The starting design is a 120-residue nanobody directed against a head decoration protein.

Target sequence: MIYNSNAVGMTKEILKRKLGAEYLVPMTIASTEFAYTDVIAAGTPIAADGTVAEDTVVDEYTSVSNAVGILLNDVYSDNPNGSLIKAFAVVNTANCPKNDSVSVITDAVKAALPLVCFE

Starting nanobody: QVQLQESGGGLVQPGGSLRLSCAASGSVSSILAMGWYRQAPGKQREQVATIFLDGYPFYADSVKGRFTISRDNAKNTVYLQMNSLKPEDTAVYYCNAAWPVGPYEFSNSWGQGTQVTVSS

Predicted complex (target, then binder):
């Protein structure tokens, strides 16, 4: 039975609109990311090796992200397999995680994912 | 293969308007989204507006209420109506069209860019 509800994982929905054409890619989250947590939250930018993406300062005005997608759902240490949003999607930036009240969806992340719309 | 032809850029005073056009040709029936991006000198390229196949529009917060994206499906053309232009809107504007090419892959085409300059 396919059943869609707002209780999916009891987390905030990070897709602002379900277009039906969202490009999702399977991704196993690196075990090192679970050293101090059992969960990697939906909306987290993820690098190609399954680690949480990082911004690297390349000059005074520019950072570059190694993100290759945005994690669709919470992923837990006991089943670290998830899906990344790569394209054709509208992501609700307000529902993505924050570090010290600052969104993980930086300008560098947005630049790395030009086919993802962040609202 | 999708080719994109942009037009409509130029020099305009603050508060003015411009209308950008981007005509798609080639394998256009597979396009799932078209949109406008911009890049100012020394800045990263940013999303401006995107329109999906079902007509849903997306706008960056910085342009909401001032810019309108629309699509003419018969002409395979997207438009960006830019009103109330500000100096901060000065950039090269790029058209993009994107389509799937596999279960885990997509492709896109970028236009060559059109300069928009907002200056007194």
């Amino acid at each position: 039975m396919i059943y869609n509800s707002n209780a999916v994982g009891m987390t905030k929905e990070i897709l602002k609109r379900k277009l039906g054409a969202e490009y999702l890619v399977p991704m196993t989250i690196a075990s090192t990311e679970f050293a101090y947590t059992d969960v990697i939250a939906a909306g987290t930018p993820i690098a190609a090796d399954g680690t949480v993406a990082e911004d690297t300062v390349v000059d005074e005005y520019t950072s570059v992200s190694n993100a290759v997608g945005i994690l669709l759902n919470d992923v837990y240490s006991d089943n670290p397999n998830g899906s990344l949003i790569k394209a054709f999607a509208v992501v609700n930036t307000a529902n993505c995680p924050k570090n010290d009240s600052v969104s993980v969806i930086t300008d560098a992340v947005k630049a790395a994912l030009p086919l993802v719309c962040f609202e | 293969q999708v080719q994109l032809q942009e037009s409509g850029g130029g020099l305009v005073q603050p508060g003015g308007s411009l209308r950008l056009s981007c005509a798609a040709s080639g394998s256009v029936s597979s396009i799932l989204a078209m949109g406008w991006y911009r890049q100012a000198p020394g800045k990263q390229r940013e999303q401006v507006a995107t329109i999906f196949l079902d007509g849903y529009p997306f706008y960056a917060d910085s342009v909401k209420g001032r810019f309108t994206i629309s699509r003419d499906n018969a002409k395979n053309t997207v438009y960006l109506q830019m009103n109330s232009l500000k100096p901060e809107d000065t950039a090269v504007y790029y058209c993009n069209a994107a389509w799937p090419v596999g279960p885990y892959e997509f492709s896109n085409s970028w236009g060559q860019g059109t300069q928009v300059t907002v200056s007194s």

Residues are numbered sequentially along each chain, not by an antibody scheme. Every structure and every effect on binding described here comes from computation, not experiment.

The nanobody sits across the target's strands and adjoining loops. Its Leu32, Ala33, Phe52, Ala98 and Phe106 gather around target Phe88, and the last two also reach target Leu115. In CDR2, Phe58 lies along target Cys117 to Glu119, Tyr56 hydrogen-bonds to target Glu119, and Asp54 forms a salt bridge with target Arg17. Framework residues add hydrogen bonds to the target backbone.

## Round 1

Val101Gln + Phe106Leu scores about level with the starting design, which remains the current lead. Position 101 stays off the target. Leu106 keeps the phenylalanine's contacts with target Lys86, Ala87, Phe88 and Leu115 and adds Tyr23, suggesting that this site does not require a ring. Elsewhere, the binder's Asp54 loses its salt bridge.

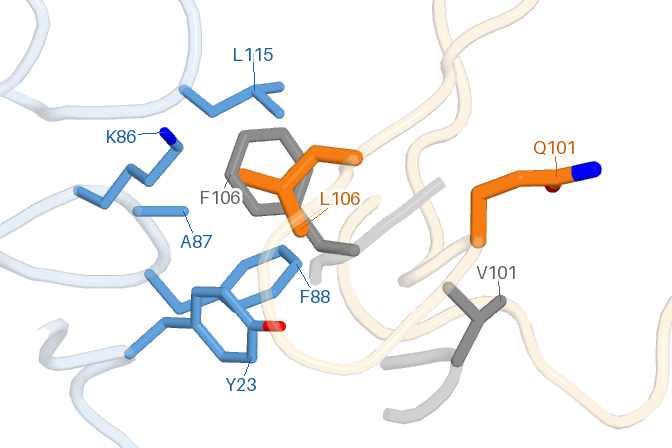
Phe106Leu and Val101Gln, with old side chains in gray, new ones in orange, and target Tyr23, Lys86, Phe88 and Leu115 in blue. Dashes in these pictures mark polar contacts in a single prediction; some don't hold up in repeat predictions, and the text doesn't count them.

## Round 2

Ser30Lys + Asp54Ile + Asn96Glu + Tyr104Phe is expected to enhance affinity and becomes the current lead. The pose shifts, and Phe104 adds target Glu22 and Leu24 to its contacts, along with a backbone hydrogen bond to target Lys86. Ile54 trades the salt bridge for nonpolar contact with target Leu19. Lys30 and Glu96 make no lasting contact, so positions 54 and 104 are plausible contributors, though neither is tested alone.

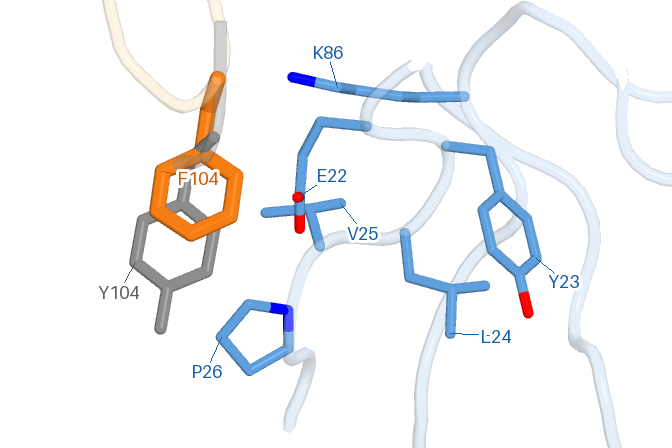
Tyr104Phe with target Glu22 through Pro26 and Lys86.

## Round 3

Leu32Val + Phe52Tyr + Phe104Trp + Phe106Asp scores far below the current lead. The variant cannot be placed reliably, so its new contacts are unknown. The replaced Leu32, Phe52 and Phe106 all touch target Phe88, and changing their size and polarity together may disrupt that cluster.

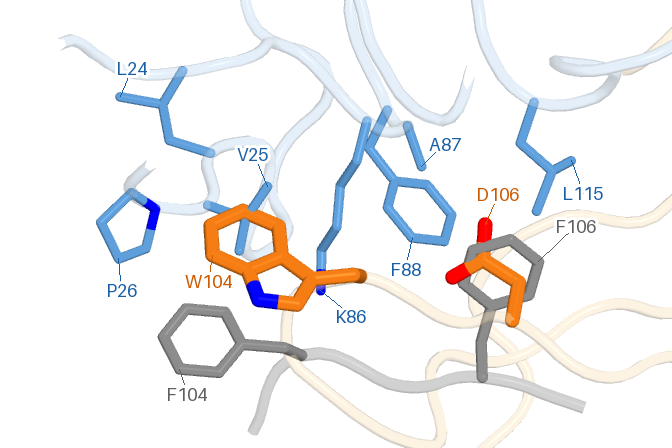
Phe104Trp and Phe106Asp laid onto the lead's pose, with target Leu24, Lys86, Phe88 and Leu115.

## Round 4

Ile54Thr + Pro57Lys + Glu96Asn is expected to help binding, and all three mutations carry forward. Thr54 only grazes target Leu19, Lys57 makes no lasting contact, and the restored Asn96 brushes target Leu115. These contacts explain little. The gain may come from a shift in pose that returns binder Ala33 to target Phe88 and binder Tyr37 to target Pro114.

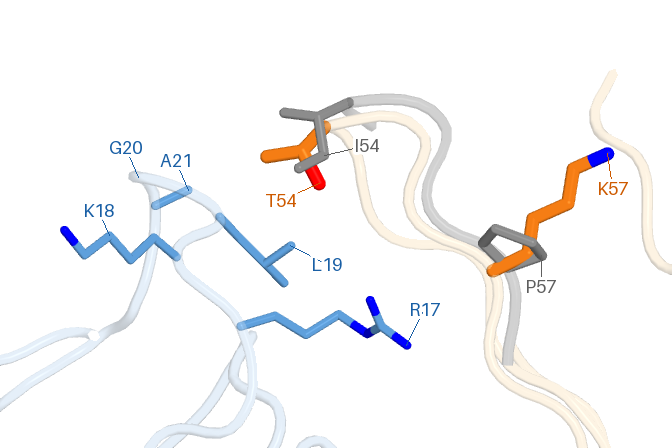
Ile54Thr and Pro57Lys with target Arg17 through Ala21.

## Round 5

Phe58Leu + Ala98Val is expected to reduce affinity sharply, and no dependable complex emerges. In the lead, Phe58 covers target Cys117 and Glu119, while Ala98 fits against target Phe88 and Leu115. Leucine may cover less surface, or the branched valine may crowd a tight space.

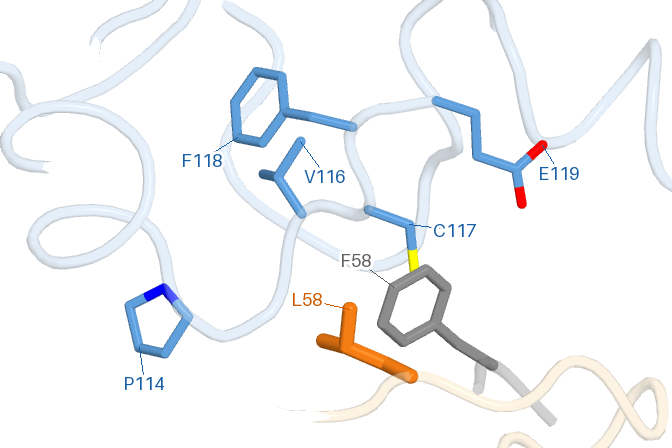
Phe58Leu with target Pro114 and Val116 through Glu119.

## Round 6

With Leu32Pro + Ala98Pro, the design scores well below the current lead and has no clear binding mode. Both original residues touch target Phe88. Proline restricts the backbone and removes its amide hydrogen, which could distort either loop at this central site.

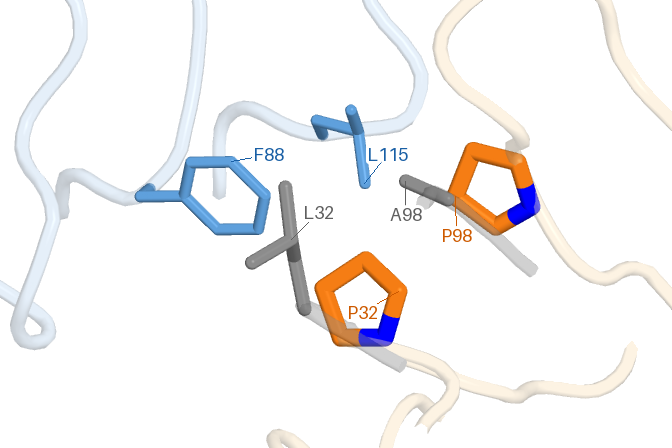
Ala98Pro and Leu32Pro with target Phe88 and Leu115.

## Round 7

Thr50Ser + Phe52Ile + Asn96Phe + Phe106Met is expected to hurt binding badly, leaving the placement uncertain. Thr50 and Phe52 both meet target Cys117, and Phe52 also spans target Leu19 and Phe88, so smaller replacements could leave a gap. Added bulk at 96 and the change at 106, both near target Leu115, may also matter.

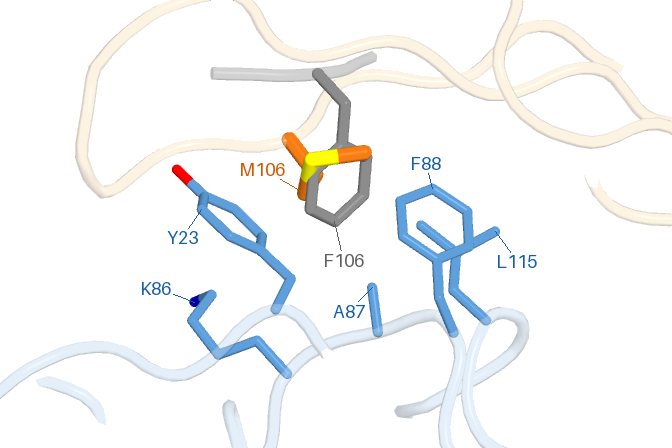
Phe106Met with target Tyr23, Lys86, Phe88 and Leu115.

## Round 8

Ala33Met + Phe106Glu scores above the current lead and replaces it. Met33 keeps the alanine's contact with target Phe88 and extends to Leu115. Glu106 still lies against target Tyr23, Ala87, Phe88 and Leu115, and now forms a salt bridge with Lys86. Its methylene groups appear to preserve packing while its carboxylate pairs with the lysine. Either mutation, or both, could supply the gain.

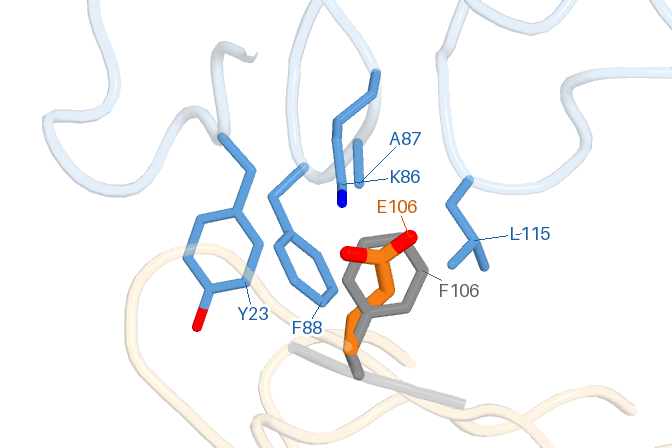
Phe106Glu with target Tyr23, Lys86, Phe88 and Leu115.

## Round 9

Met33Asp + Asn96Phe is expected to reduce affinity greatly, and the variant finds no convincing position. Aspartate puts a charge where methionine meets the nonpolar target Phe88 and Leu115, a likely penalty. Phe96, also present in round 7, may crowd the same area.

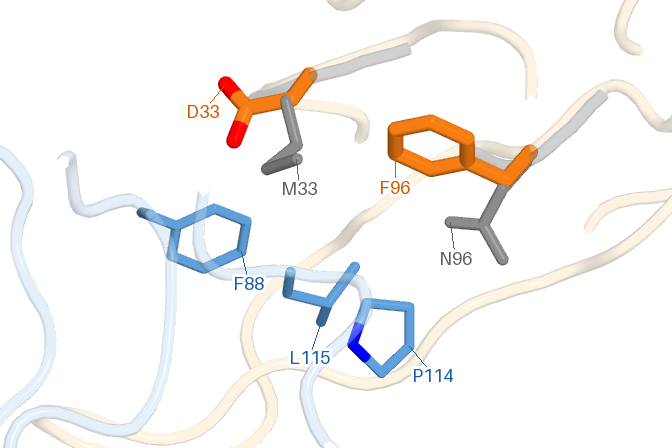
Met33Asp and Asn96Phe laid onto the lead's pose, with target Phe88, Pro114 and Leu115.

## Round 10

Phe52Tyr + Pro100Asn + Glu105Lys + Glu106Tyr scores far below the current lead, with no trustworthy structure. Tyr106 cannot keep the salt bridge to target Lys86, and Lys105 could repel that residue. Tyr52 also brings a hydroxyl into a largely nonpolar site.

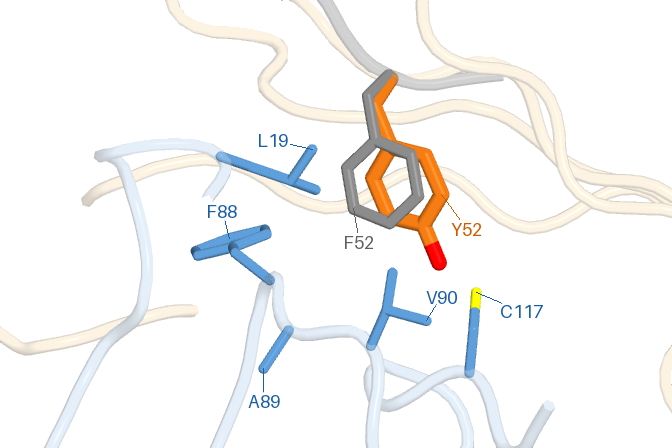
Phe52Tyr laid onto the lead's pose, with target Leu19, Phe88, Val90 and Cys117.

## Round 11

Leu32Val + Tyr56Lys + Glu105Leu is expected to hurt binding severely, and its contacts cannot be assigned. In the lead, Tyr56 hydrogen-bonds to target Arg17 and Glu119 and rests against Leu19 and Val90. Lysine lacks the ring and may repel the arginine, while the shorter Val32 may fall short of target Phe88.

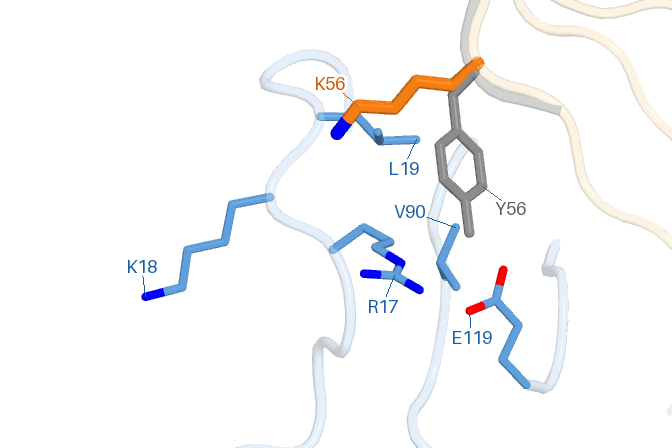
Tyr56Lys laid onto the lead's pose, with target Arg17, Leu19, Val90 and Glu119.

## Round 12

Thr54Leu + Tyr56Phe + Pro100Met scores far below the current lead. Phe56 retains the ring's packing but loses the hydrogen bonds to target Arg17 and Glu119, which suggests that the hydroxyl matters. Leu54 remains peripheral. CDR3 offers another explanation: Met100 gains contact with target Tyr23 and Phe88, while the backbone hydrogen bond of binder Phe104 switches from target Lys86 to Tyr23.

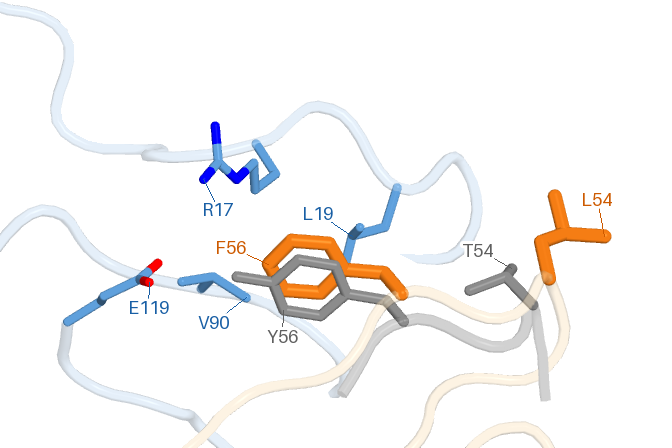
Tyr56Phe and Thr54Leu with target Arg17, Leu19, Val90 and Glu119.

## Round 13

For Tyr56Arg + Phe58Ala + Pro100Gln, a large drop in affinity is expected, and the complex is poorly defined. Two aromatic rings leave the CDR2 face. Arg56 would sit near the like-charged target Arg17, and Ala58 is probably too small to cover target Cys117 to Glu119.

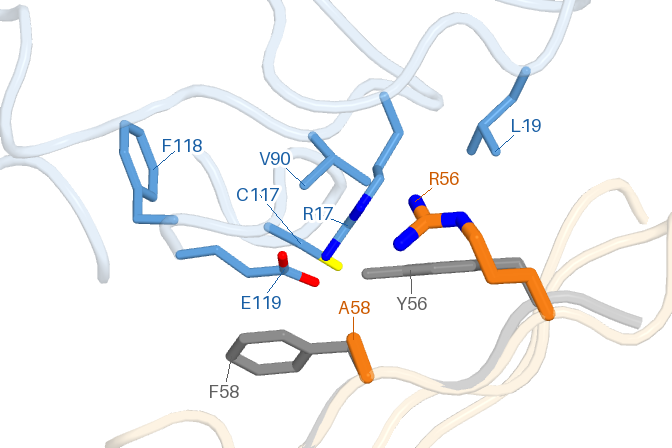
Tyr56Arg and Phe58Ala laid onto the lead's pose, with target Arg17, Val90 and Cys117 through Glu119.

## Round 14

Leu32Ile + Asn96Asp + Pro100Ile scores well below the current lead. Ile32 still meets target Phe88, Asp96 still skims Leu115, and Ile100 gains packing against target Tyr23 and Phe88. Binder Gln44 loses target Asp107 and Ala111, and binder Glu106 loses target Ala87. These modest changes do not readily explain so large a decline.

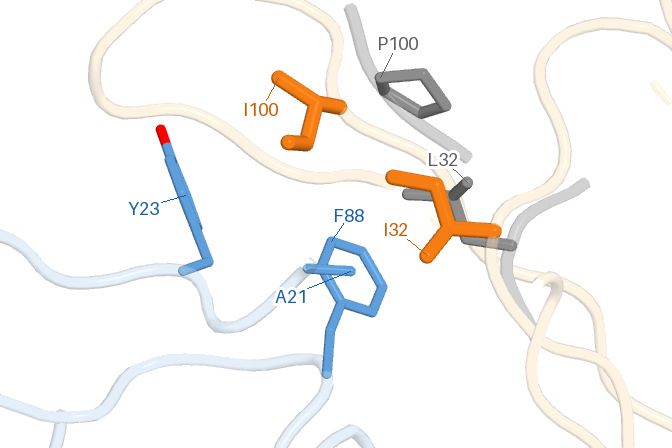
Leu32Ile and Pro100Ile with target Ala21, Tyr23 and Phe88.

## Round 15

Phe58Trp + Gly102Lys + Glu105Pro is expected to reduce affinity markedly, and no reliable placement results. Tryptophan may be too bulky for the phenylalanine's site along target Cys117 to Glu119. The other two positions hardly engage the target, but removing a glycine and adding a proline could reshape CDR3.

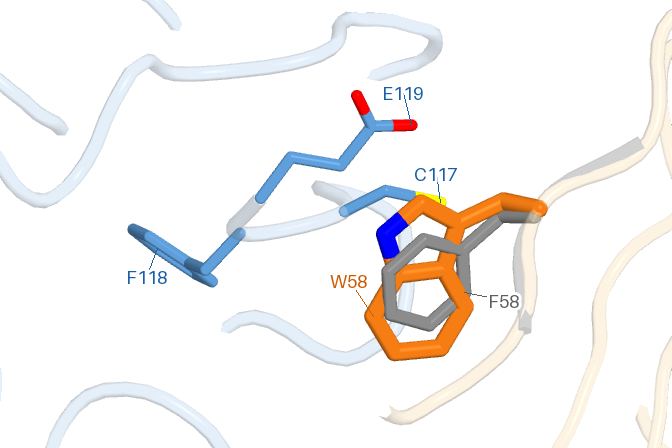
Phe58Trp laid onto the lead's pose, with target Cys117, Phe118 and Glu119.

## Round 16

Phe52Arg + Asn96Asp + Phe104Leu + Glu105Val scores far below the current lead, with its orientation unresolved. Arg52 would bring a charge among target Leu19, Phe88 and Val90, which is probably unfavorable. Leu104 also gives up the ring that rests on target Tyr23.

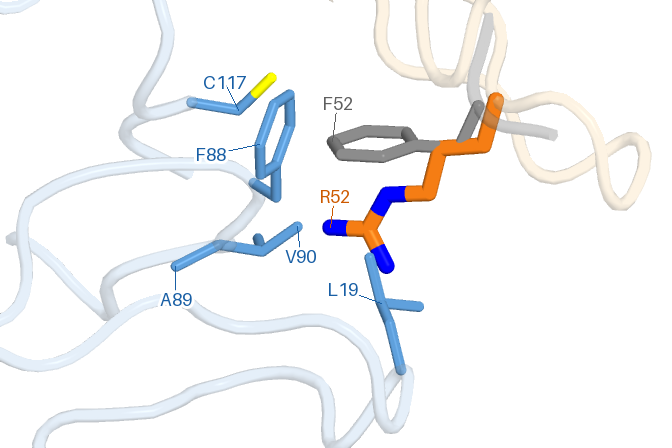
Phe52Arg laid onto the lead's pose, with target Leu19, Phe88, Val90 and Cys117.

## Round 17

Trp99Ser + Pro100Ser + Asn108Tyr is expected to hurt binding substantially, and the new interface cannot be defined. Trp99 and Pro100 make only glancing contacts but may hold CDR3 in shape. Tyrosine may also overfill the space where Asn108 meets target Leu115.

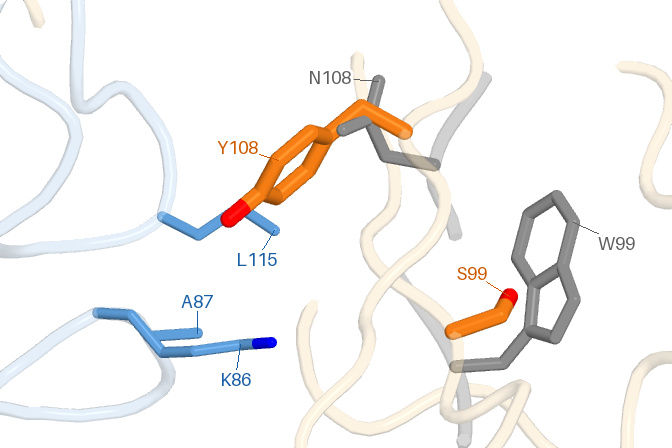
Asn108Tyr and Trp99Ser laid onto the lead's pose, with target Lys86, Ala87 and Leu115.

## The resulting design

The best design comes from round 8 and carries Ser30Lys + Ala33Met + Asp54Thr + Pro57Lys + Tyr104Phe + Phe106Glu. It scores far above the start, and its interface is predicted with moderate confidence.

Final nanobody: QVQLQESGGGLVQPGGSLRLSCAASGSVSKILMMGWYRQAPGKQREQVATIFLTGYKFYADSVKGRFTISRDNAKNTVYLQMNSLKPEDTAVYYCNAAWPVGPFEESNSWGQGTQVTVSS

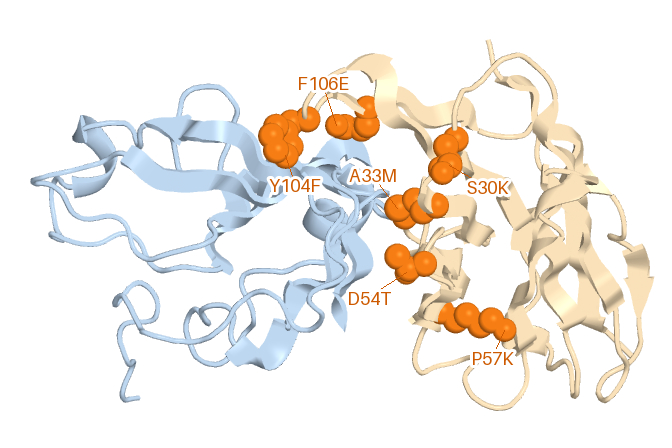
The final complex, with the target in pale blue, the binder in pale orange and side chains that differ from the start as orange spheres.

Because mutations come in groups, preferences at single positions are inferences. The predictions favor nonpolar cover over target Phe88 and Leu115, supplied by binder Leu32, Met33, Phe52 and a small Ala98. In CDR2, they also favor phenylalanine at 58 and tyrosine at 56, whose ring packs while it hydrogen-bonds to target Arg17 and Glu119. In CDR3, they favor Phe104 against target Tyr23 and a glutamate at 106 that both packs and pairs with target Lys86. Framework Tyr37 and Trp110 complete the interface at target Pro114.

The predictions disfavor combinations that put charge at binder position 33 or 52, replace the aromatic residues at 52, 56 or 58, or introduce proline at 32 and 98. Every variant that replaces Leu32 or Pro100 also scores far lower, even when the new side chain makes more contact with the target.